Mutating a nanobody against YajC

The target is the preprotein translocase subunit YajC from Mesorhizobium.

Target sequence: MARDIGVGDEVALVVTILKQLGNGRASVSIPSYHFPFSIEPPAKAKRGDTHPITGQITSVDDDAGKVTVKIGGLVTVDSDTVTVLKKYRPPMRRTLPRDPPT

Starting nanobody, numbered sequentially along its chain: QVQLQESGGGLVQAGGSLRLSCAASGNTIGRYNMGWYRQAPGKEREFVAGIFSGGTTVYADSVKGRFTISRDNAKNTVYLQMNSLKPEDTAVYYCAVNLSSSSGIFGPRTYWGQGTQVTVSS

Modelled complex:
């Protein structure tokens, strides 16, 4: 089955709250991503809670089964760990403005 | 093991509302990611809404502002309130629960209900 994830798509990643940090941030784990990451957590977040983060697809590697998502920084994750929320639609280029470009 | 039973589907005029229910048995669902997918004839199954163990929700852009997912842990039930229904919302709606904590909204340990038909007439 063809994967239906494209550059520009808005997707959700699901992260797990690990611990509270200072000043209202929390560290999280991101599936298939091996570096530290932090978020502003939801109210009353607890260790072990899952939480969605939304971002935009910046690249797709179908052969490796990976995608890169911009969520403040860039994270590369397995494509089966993201969910498409909105498909990207390229800007329309066919119609000229009402005023001529002269 | 977990079993999911959807209910509340039916025929409704455009602009109307329906509330879908998904009752779970065989496991408590309050700590797991759950959600709704739908499939229209001739189309691939698409994500509709999800609710997470911390209570946060996420929606597909096509339903945001019209649909609301909620969970009642005492009844072991997830709901989808669908308002301002459009003919393009016509589909079989599936409830799902992800028993895995380490994958996306759904993953390899996702259990699906049998679906409930929603038909929106113009």
């Amino acid at each position: 089955m063809a994967r239906d994830i494209g550059v520009g798509d808005e997707v959700a990643l699901v992260v797990t709250i690990l611990k509270q940090l200072g000043n209202g941030r929390a560290s999280v784990s991101i599936p298939s991503y091996h570096f530290p990451f932090s978020i502003e957590p939801p109210a009353k977040a607890k260790r072990g809670d899952t939480h969605p983060i939304t971002g935009q697809i910046t690249s797709v590697d179908d052969d490796a089964g990976k995608v890169t998502v911009k969520i403040g920084g860039l994270v590369t994750v397995d494509s089966d760990t993201v969910t498409v929320l909105k498909k990207y639609r390229p800007p329309m280029r066919r119609t000229l403005p009402r005023d001529p470009p002269t | 093991q977990v079993q999911l039973q959807e209910s509340g589907g039916g025929l409704v005029q455009a602009g109307g509302s329906l509330r879908l229910s998904c009752a779970a048995s065989g496991n408590t669902i309050g700590r797991y990611n759950m959600g709704w997918y739908r499939q229209a004839p001739g189309k691939e199954r698409e994500f509709v809404a999800g609710i997470f163990s911390g209570g946060t929700t996420v929606y597909a852009d096509s339903v945001k502002g019209r649909f609301t997912i909620s969970r009642d842990n005492a009844k072991n039930t997830v709901y989808l309130q669908m308002n301002s229904l459009k003919p393009e919302d016509t589909a079989v709606y599936y409830c799902a629960v992800n028993l895995s904590s380490s994958s996306g909204i759904f993953g390899p340990r996702t259990y699906w209900g049998q679906g409930t038909q929603v038909t929106v007439s113009s």

All structures and binding changes described here are computed predictions, and none has been checked by experiment.

Q: What effect do the binder mutations F52L, S53M and Y59F together have on affinity?

A: Predicted affinity drops sharply, and the variant has no reliable binding pose. In the starting binder, F52 rests against target V14, T50 and P52, S53 hydrogen-bonds with target T50, and Y59 only grazes target L85. Losing the ring at 52 or the hydroxyl at 53 could be responsible, but this variant cannot separate the mutations. The starting design remains the parent sequence, the best so far, from which each variant is made.

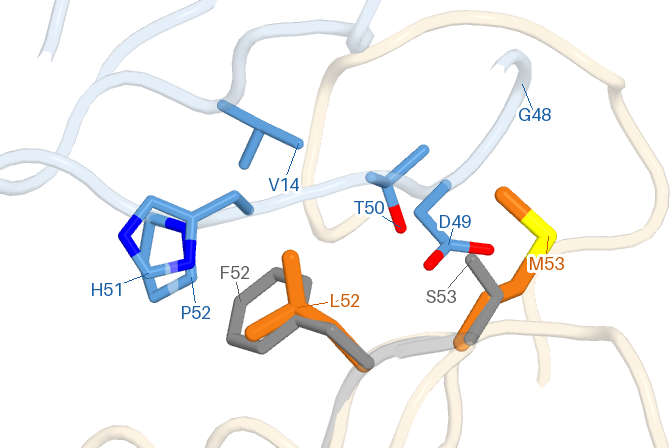
F52L and S53M laid onto the parent's pose near target V14, T50 and P52, with old side chains gray, new ones orange and target residues blue. Only one of the repeated predictions is pictured each time, with dashes for its possible hydrogen bonds; the text goes by what most predictions agree on, which may be fewer bonds.

Q: Would G104Y tighten or loosen the grip on the target?

A: Loosen it greatly, by prediction. Binder G104, in CDR3, lightly brushes target V14 and T81, and with tyrosine there no convincing complex forms. The large ring may lack room, or the loop may need glycine's flexibility.

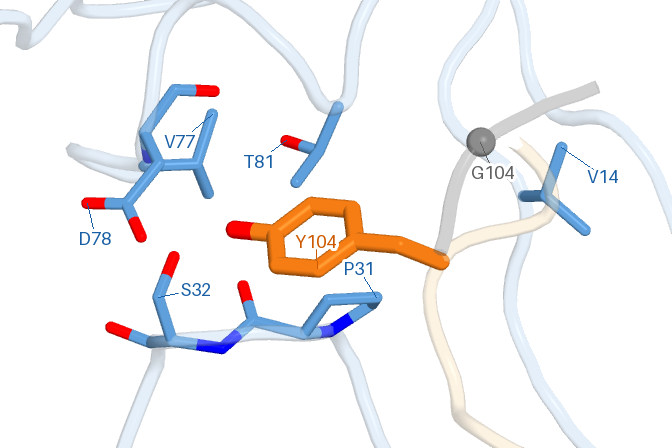
G104Y laid onto the parent's pose near target V14, P31 and T81.

Q: Which way does affinity move with S53D, V58F and S101G?

A: Steeply downward in the prediction, with no dependable pose. In the parent, S53 bonds with target T50, V58 nestles against target P52 and L85, and S101 skims target T16. A charge at 53 or a bulky ring at 58 could disturb the fit, though neither is tested alone.

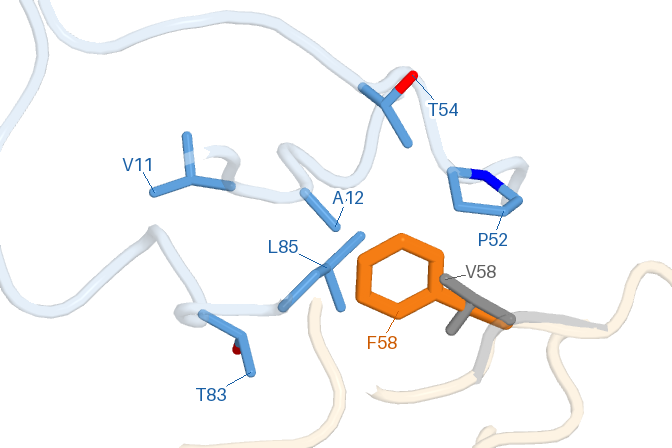
V58F laid onto the parent's pose near target P52, T83 and L85.

Q: How would you characterise the impact of T56V on the bound state?

A: The modelled bound state is strongly destabilised. Binder T56, in CDR2, hydrogen-bonds to target H51 and lies against H51 and P52, whereas the valine variant cannot be placed with confidence. Valine has nearly threonine's shape but carries a methyl in place of the hydroxyl, which suggests that the hydrogen bond matters.

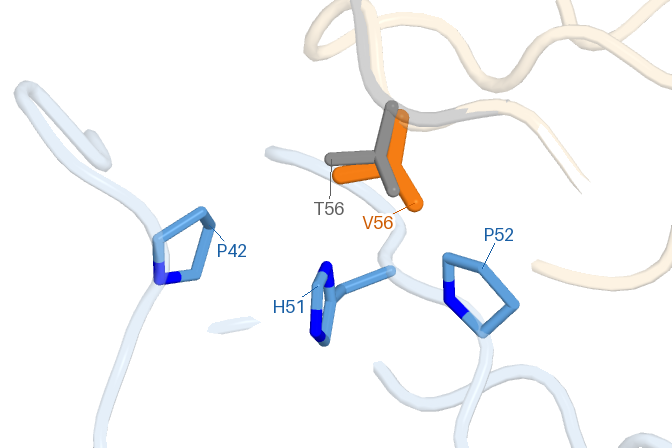
T56V laid onto the parent's pose near target P42, H51 and P52.

Q: Does S101Y make this binder stickier?

A: No, it is predicted to be about equally sticky. Binder S101, in CDR3, grazes target T16, and tyrosine adds only a glancing touch of target T50. The position seems to lie at the rim, where a ring fits but finds little to hold. The mutation is not kept.

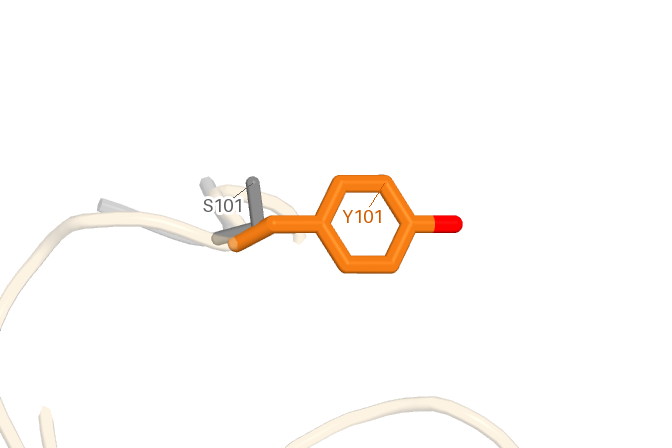
S101Y, with no target residue close enough to draw.

Q: Is Y59D worth making?

A: Not for binding, where little change is expected. Tyrosine and aspartate at this CDR2 position both just brush target L85, so the side chain probably contributes little. The parent sequence stays the same.

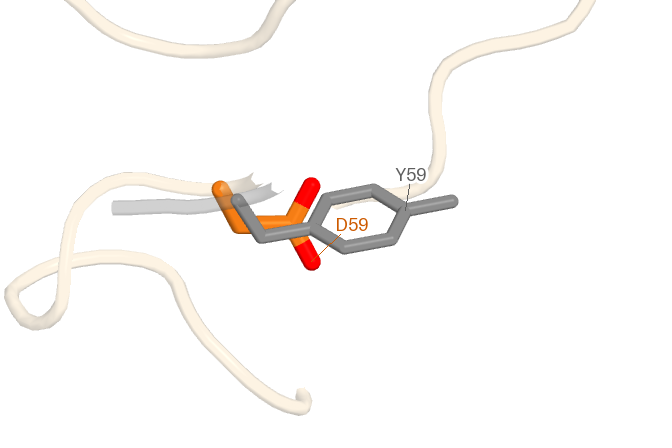
Y59D, with no target residue near enough to show.

Q: What effect do T56L, S101L and I105L have on affinity?

A: Computed affinity decreases greatly, and no trustworthy pose emerges. In the parent, T56 bonds to target H51, S101 skims target T16, and I105 leans on target T83. Leucine at 56 lacks a hydroxyl, as valine does, making it the leading suspect, although the other mutations may contribute.

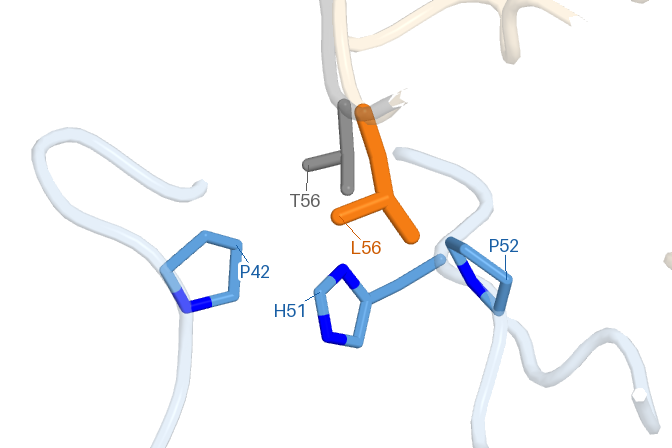
T56L laid onto the parent's pose near target P42, H51 and P52.

Q: Would F52S tighten or loosen the grip?

A: The predicted grip is far looser. Binder F52, in CDR2, covers target V14, T50 and P52, while the serine variant has no well-defined pose. A small polar side chain probably cannot replace the broad ring on this largely nonpolar patch.

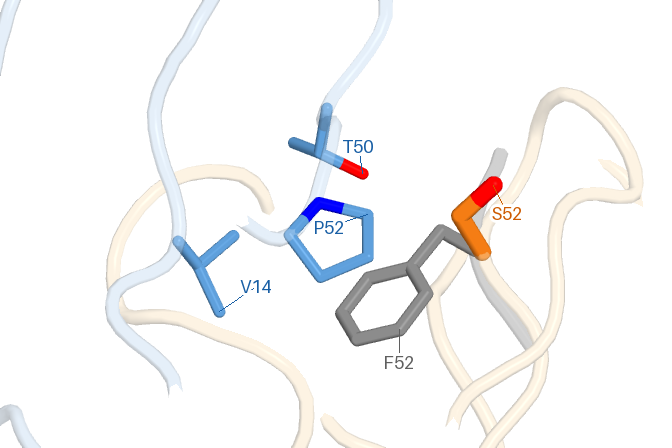
F52S laid onto the parent's pose near target V14, T50 and P52.

Q: In which direction does S53F move affinity?

A: Far downward, according to the prediction. Binder S53 is tied to target T50 by hydrogen bonds involving both backbone and side chain, and with phenylalanine the binding pose becomes uncertain. The mutation removes the hydroxyl, and the ring may also push the two backbones apart.

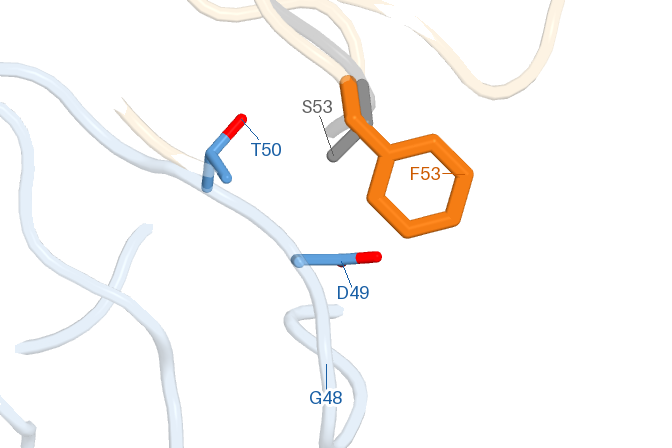
S53F laid onto the parent's pose near target G48, D49 and T50.

Q: What does Y59V do to the bound state?

A: Its computed stability is essentially unaltered. Valine grazes target L85 just as tyrosine does, and binder I105 picks up a contact with target V14 without evident benefit. Position 59 again looks tolerant, and the starting design is still the parent sequence.

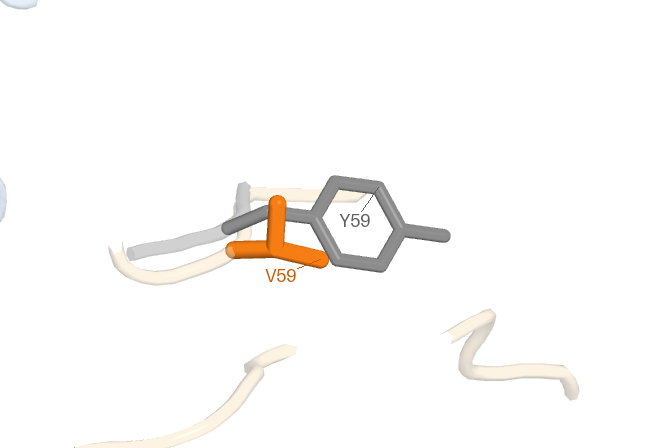
Y59V, with no target residue within drawing range.

Q: Do N33L, Y59P and S102G make the binder stickier?

A: No, it is predicted to be much less sticky, with no credible pose. In the parent, N33 of CDR1 hydrogen-bonds to target T50, while Y59 and S102 only brush target L85 and P31, respectively. Leucine's side chain cannot form that bond, and proline and glycine may alter backbone shape or mobility. Any of these could matter.

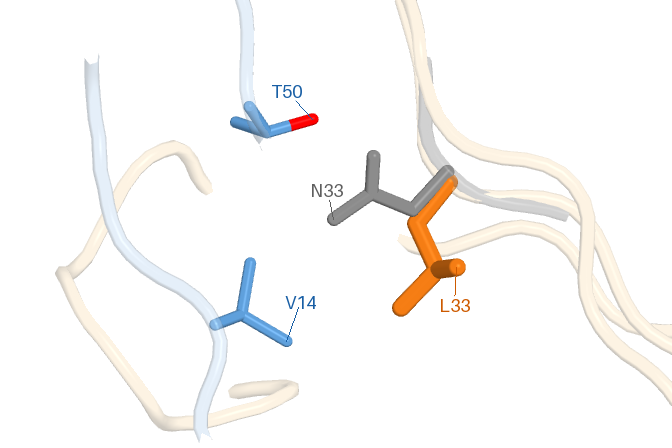
N33L laid onto the parent's pose near target V14 and T50.

Q: Is T110D worth making?

A: Probably, yes, as a gain in binding is predicted. Neither threonine nor aspartate at this CDR3 position keeps a steady contact with the target, so the contacts do not explain the gain. T110D is carried forward into the parent sequence.

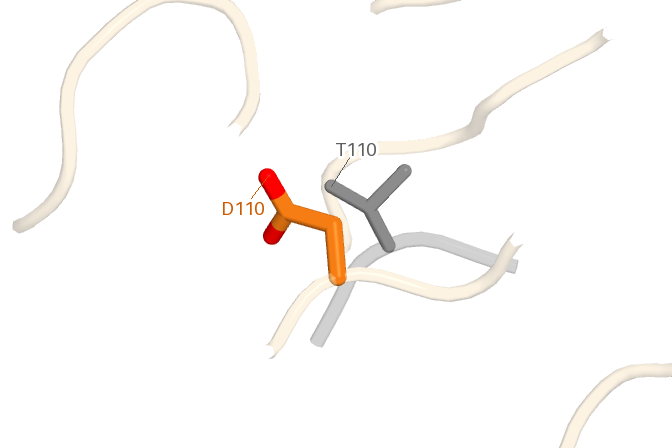
T110D, with no target residue close enough to draw.

Q: What effect do Y59L, S102D and G104D have on affinity?

A: Predicted affinity falls far below that of the new parent, and the variant cannot be reliably positioned. The original residues make only faint contacts: Y59 with target L85, S102 with target P31, and G104 with target V14, D80 and T81. Aspartate at 104 might be repelled by target D80 or restrict the loop, but its effect is not isolated.

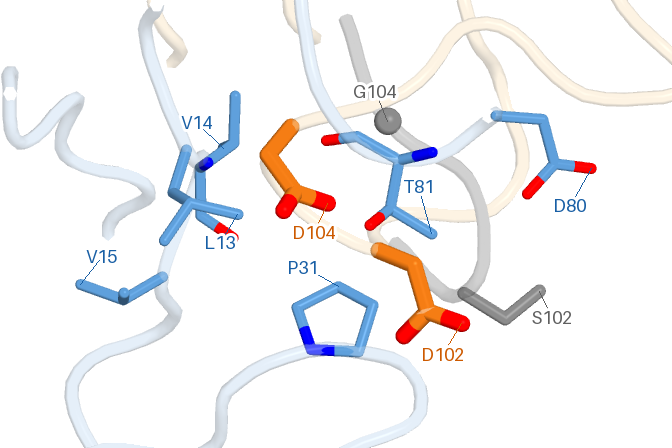
G104D and S102D laid onto the parent's pose near target V14, P31, D80 and T81.

Q: Would F52Y, S53T and G54A tighten or loosen the grip?

A: Tighten it greatly, in the prediction. Binder Y52 lies against target V14, T50 and P52, where the current parent's F52 rests on V14 and P52. Binder T53 retains serine's hydrogen bonds with target T50 and also bonds to target D49. Binder G54 only skims those residues, whereas A54 presses against D49 and forms a backbone-to-backbone hydrogen bond with T50. Nearby, binder T56 trades its packing against target P52 for P42.

These mutations keep the ring at 52 and the hydroxyl at 53 while adding a little bulk, which plausibly seats CDR2 more snugly along the target strand. None can be credited alone, and all three join T110D in the parent sequence.

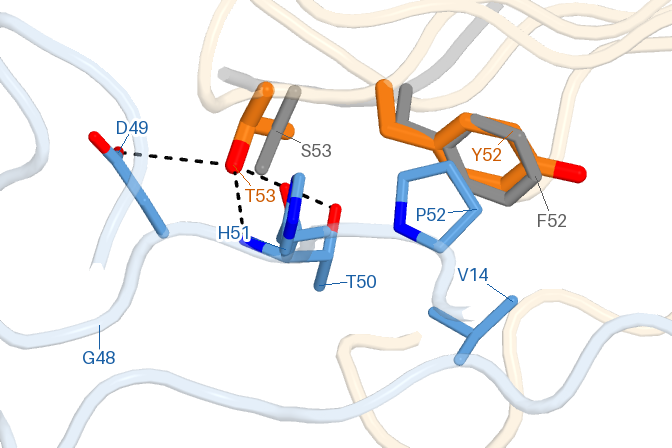
S53T and F52Y beside target V14, D49, T50 and P52.

Q: Which way does affinity move with V58A?

A: It is computed to move sharply downward. Binder V58 sits against target P52 and L85, and the alanine variant lacks a dependable pose. Alanine is probably too short to span these hydrophobic residues. Together with the variant containing V58F, this hints that the site suits a medium-sized side chain.

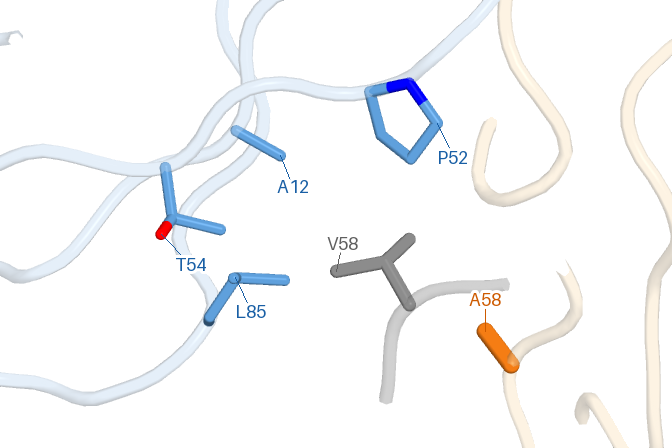
V58A beside target A12, P52, T54 and L85.

Q: How would you characterise the impact of S100A, G104V and G107R on the bound state?

A: The modelled bound state is destabilised. Binder position 100 has no lasting target contact before or after. Valine at 104 loses glycine's light touch on target V14, and binder I105 no longer rests on target T81. Arginine at 107 packs against target D80 and forms a salt bridge with it, where glycine has no steady contact. Replacing two glycines may reshape CDR3 at a cost the salt bridge cannot repay, though the individual effects are unknown. The mutations are not kept.

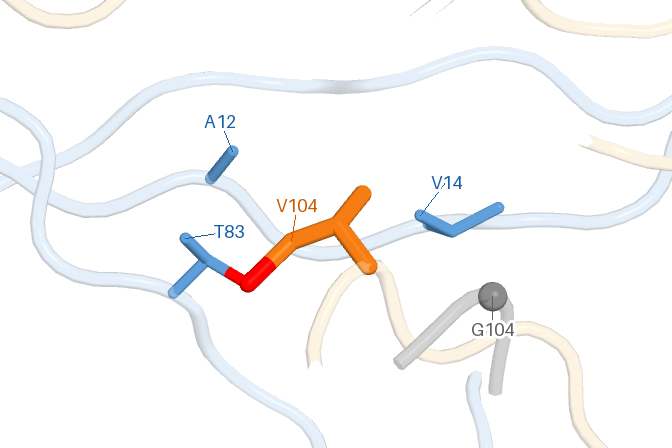
G104V, with the parent laid onto the variant's pose, near target A12, V14 and T83.

The best design overall carries F52Y, S53T, G54A and T110D, and is predicted to bind far better than the starting nanobody.

Final sequence: QVQLQESGGGLVQAGGSLRLSCAASGNTIGRYNMGWYRQAPGKEREFVAGIYTAGTTVYADSVKGRFTISRDNAKNTVYLQMNSLKPEDTAVYYCAVNLSSSSGIFGPRDYWGQGTQVTVSS

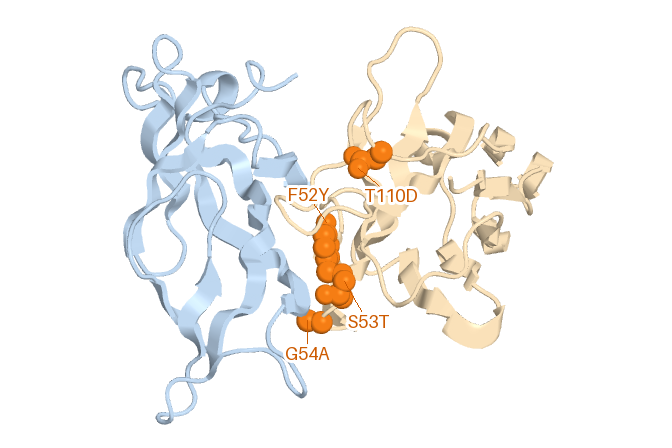
The whole final complex, with the target pale blue, the binder pale orange and side chains that differ from the start as orange spheres.

The predictions favor a binder whose CDR2 fits closely along target D49 to P52. That means an aromatic ring at binder position 52, a small hydroxyl-bearing residue at 53, threonine at 56 to bond with target H51, and a medium hydrophobic side chain such as valine at 58. Y52, T53 and A54 are favored as a set. Around this core, binder N33 bonds to target T50, and the framework contributes F47 against target T83 and L85 and a backbone bond from D61 to target L85. In CDR3, S103 rests on target P31 and I105 on target T81 and V82. None of these supporting positions is mutated alone.

The predictions also favor glycine at binder position 104 and, for unclear reasons, aspartate at 110, while the single mutations at 59 and 101 make little difference. They argue against removing the ring at 52, putting a bulky residue at 53 or 104, dropping the hydroxyl at 56, or shrinking the side chain at 58.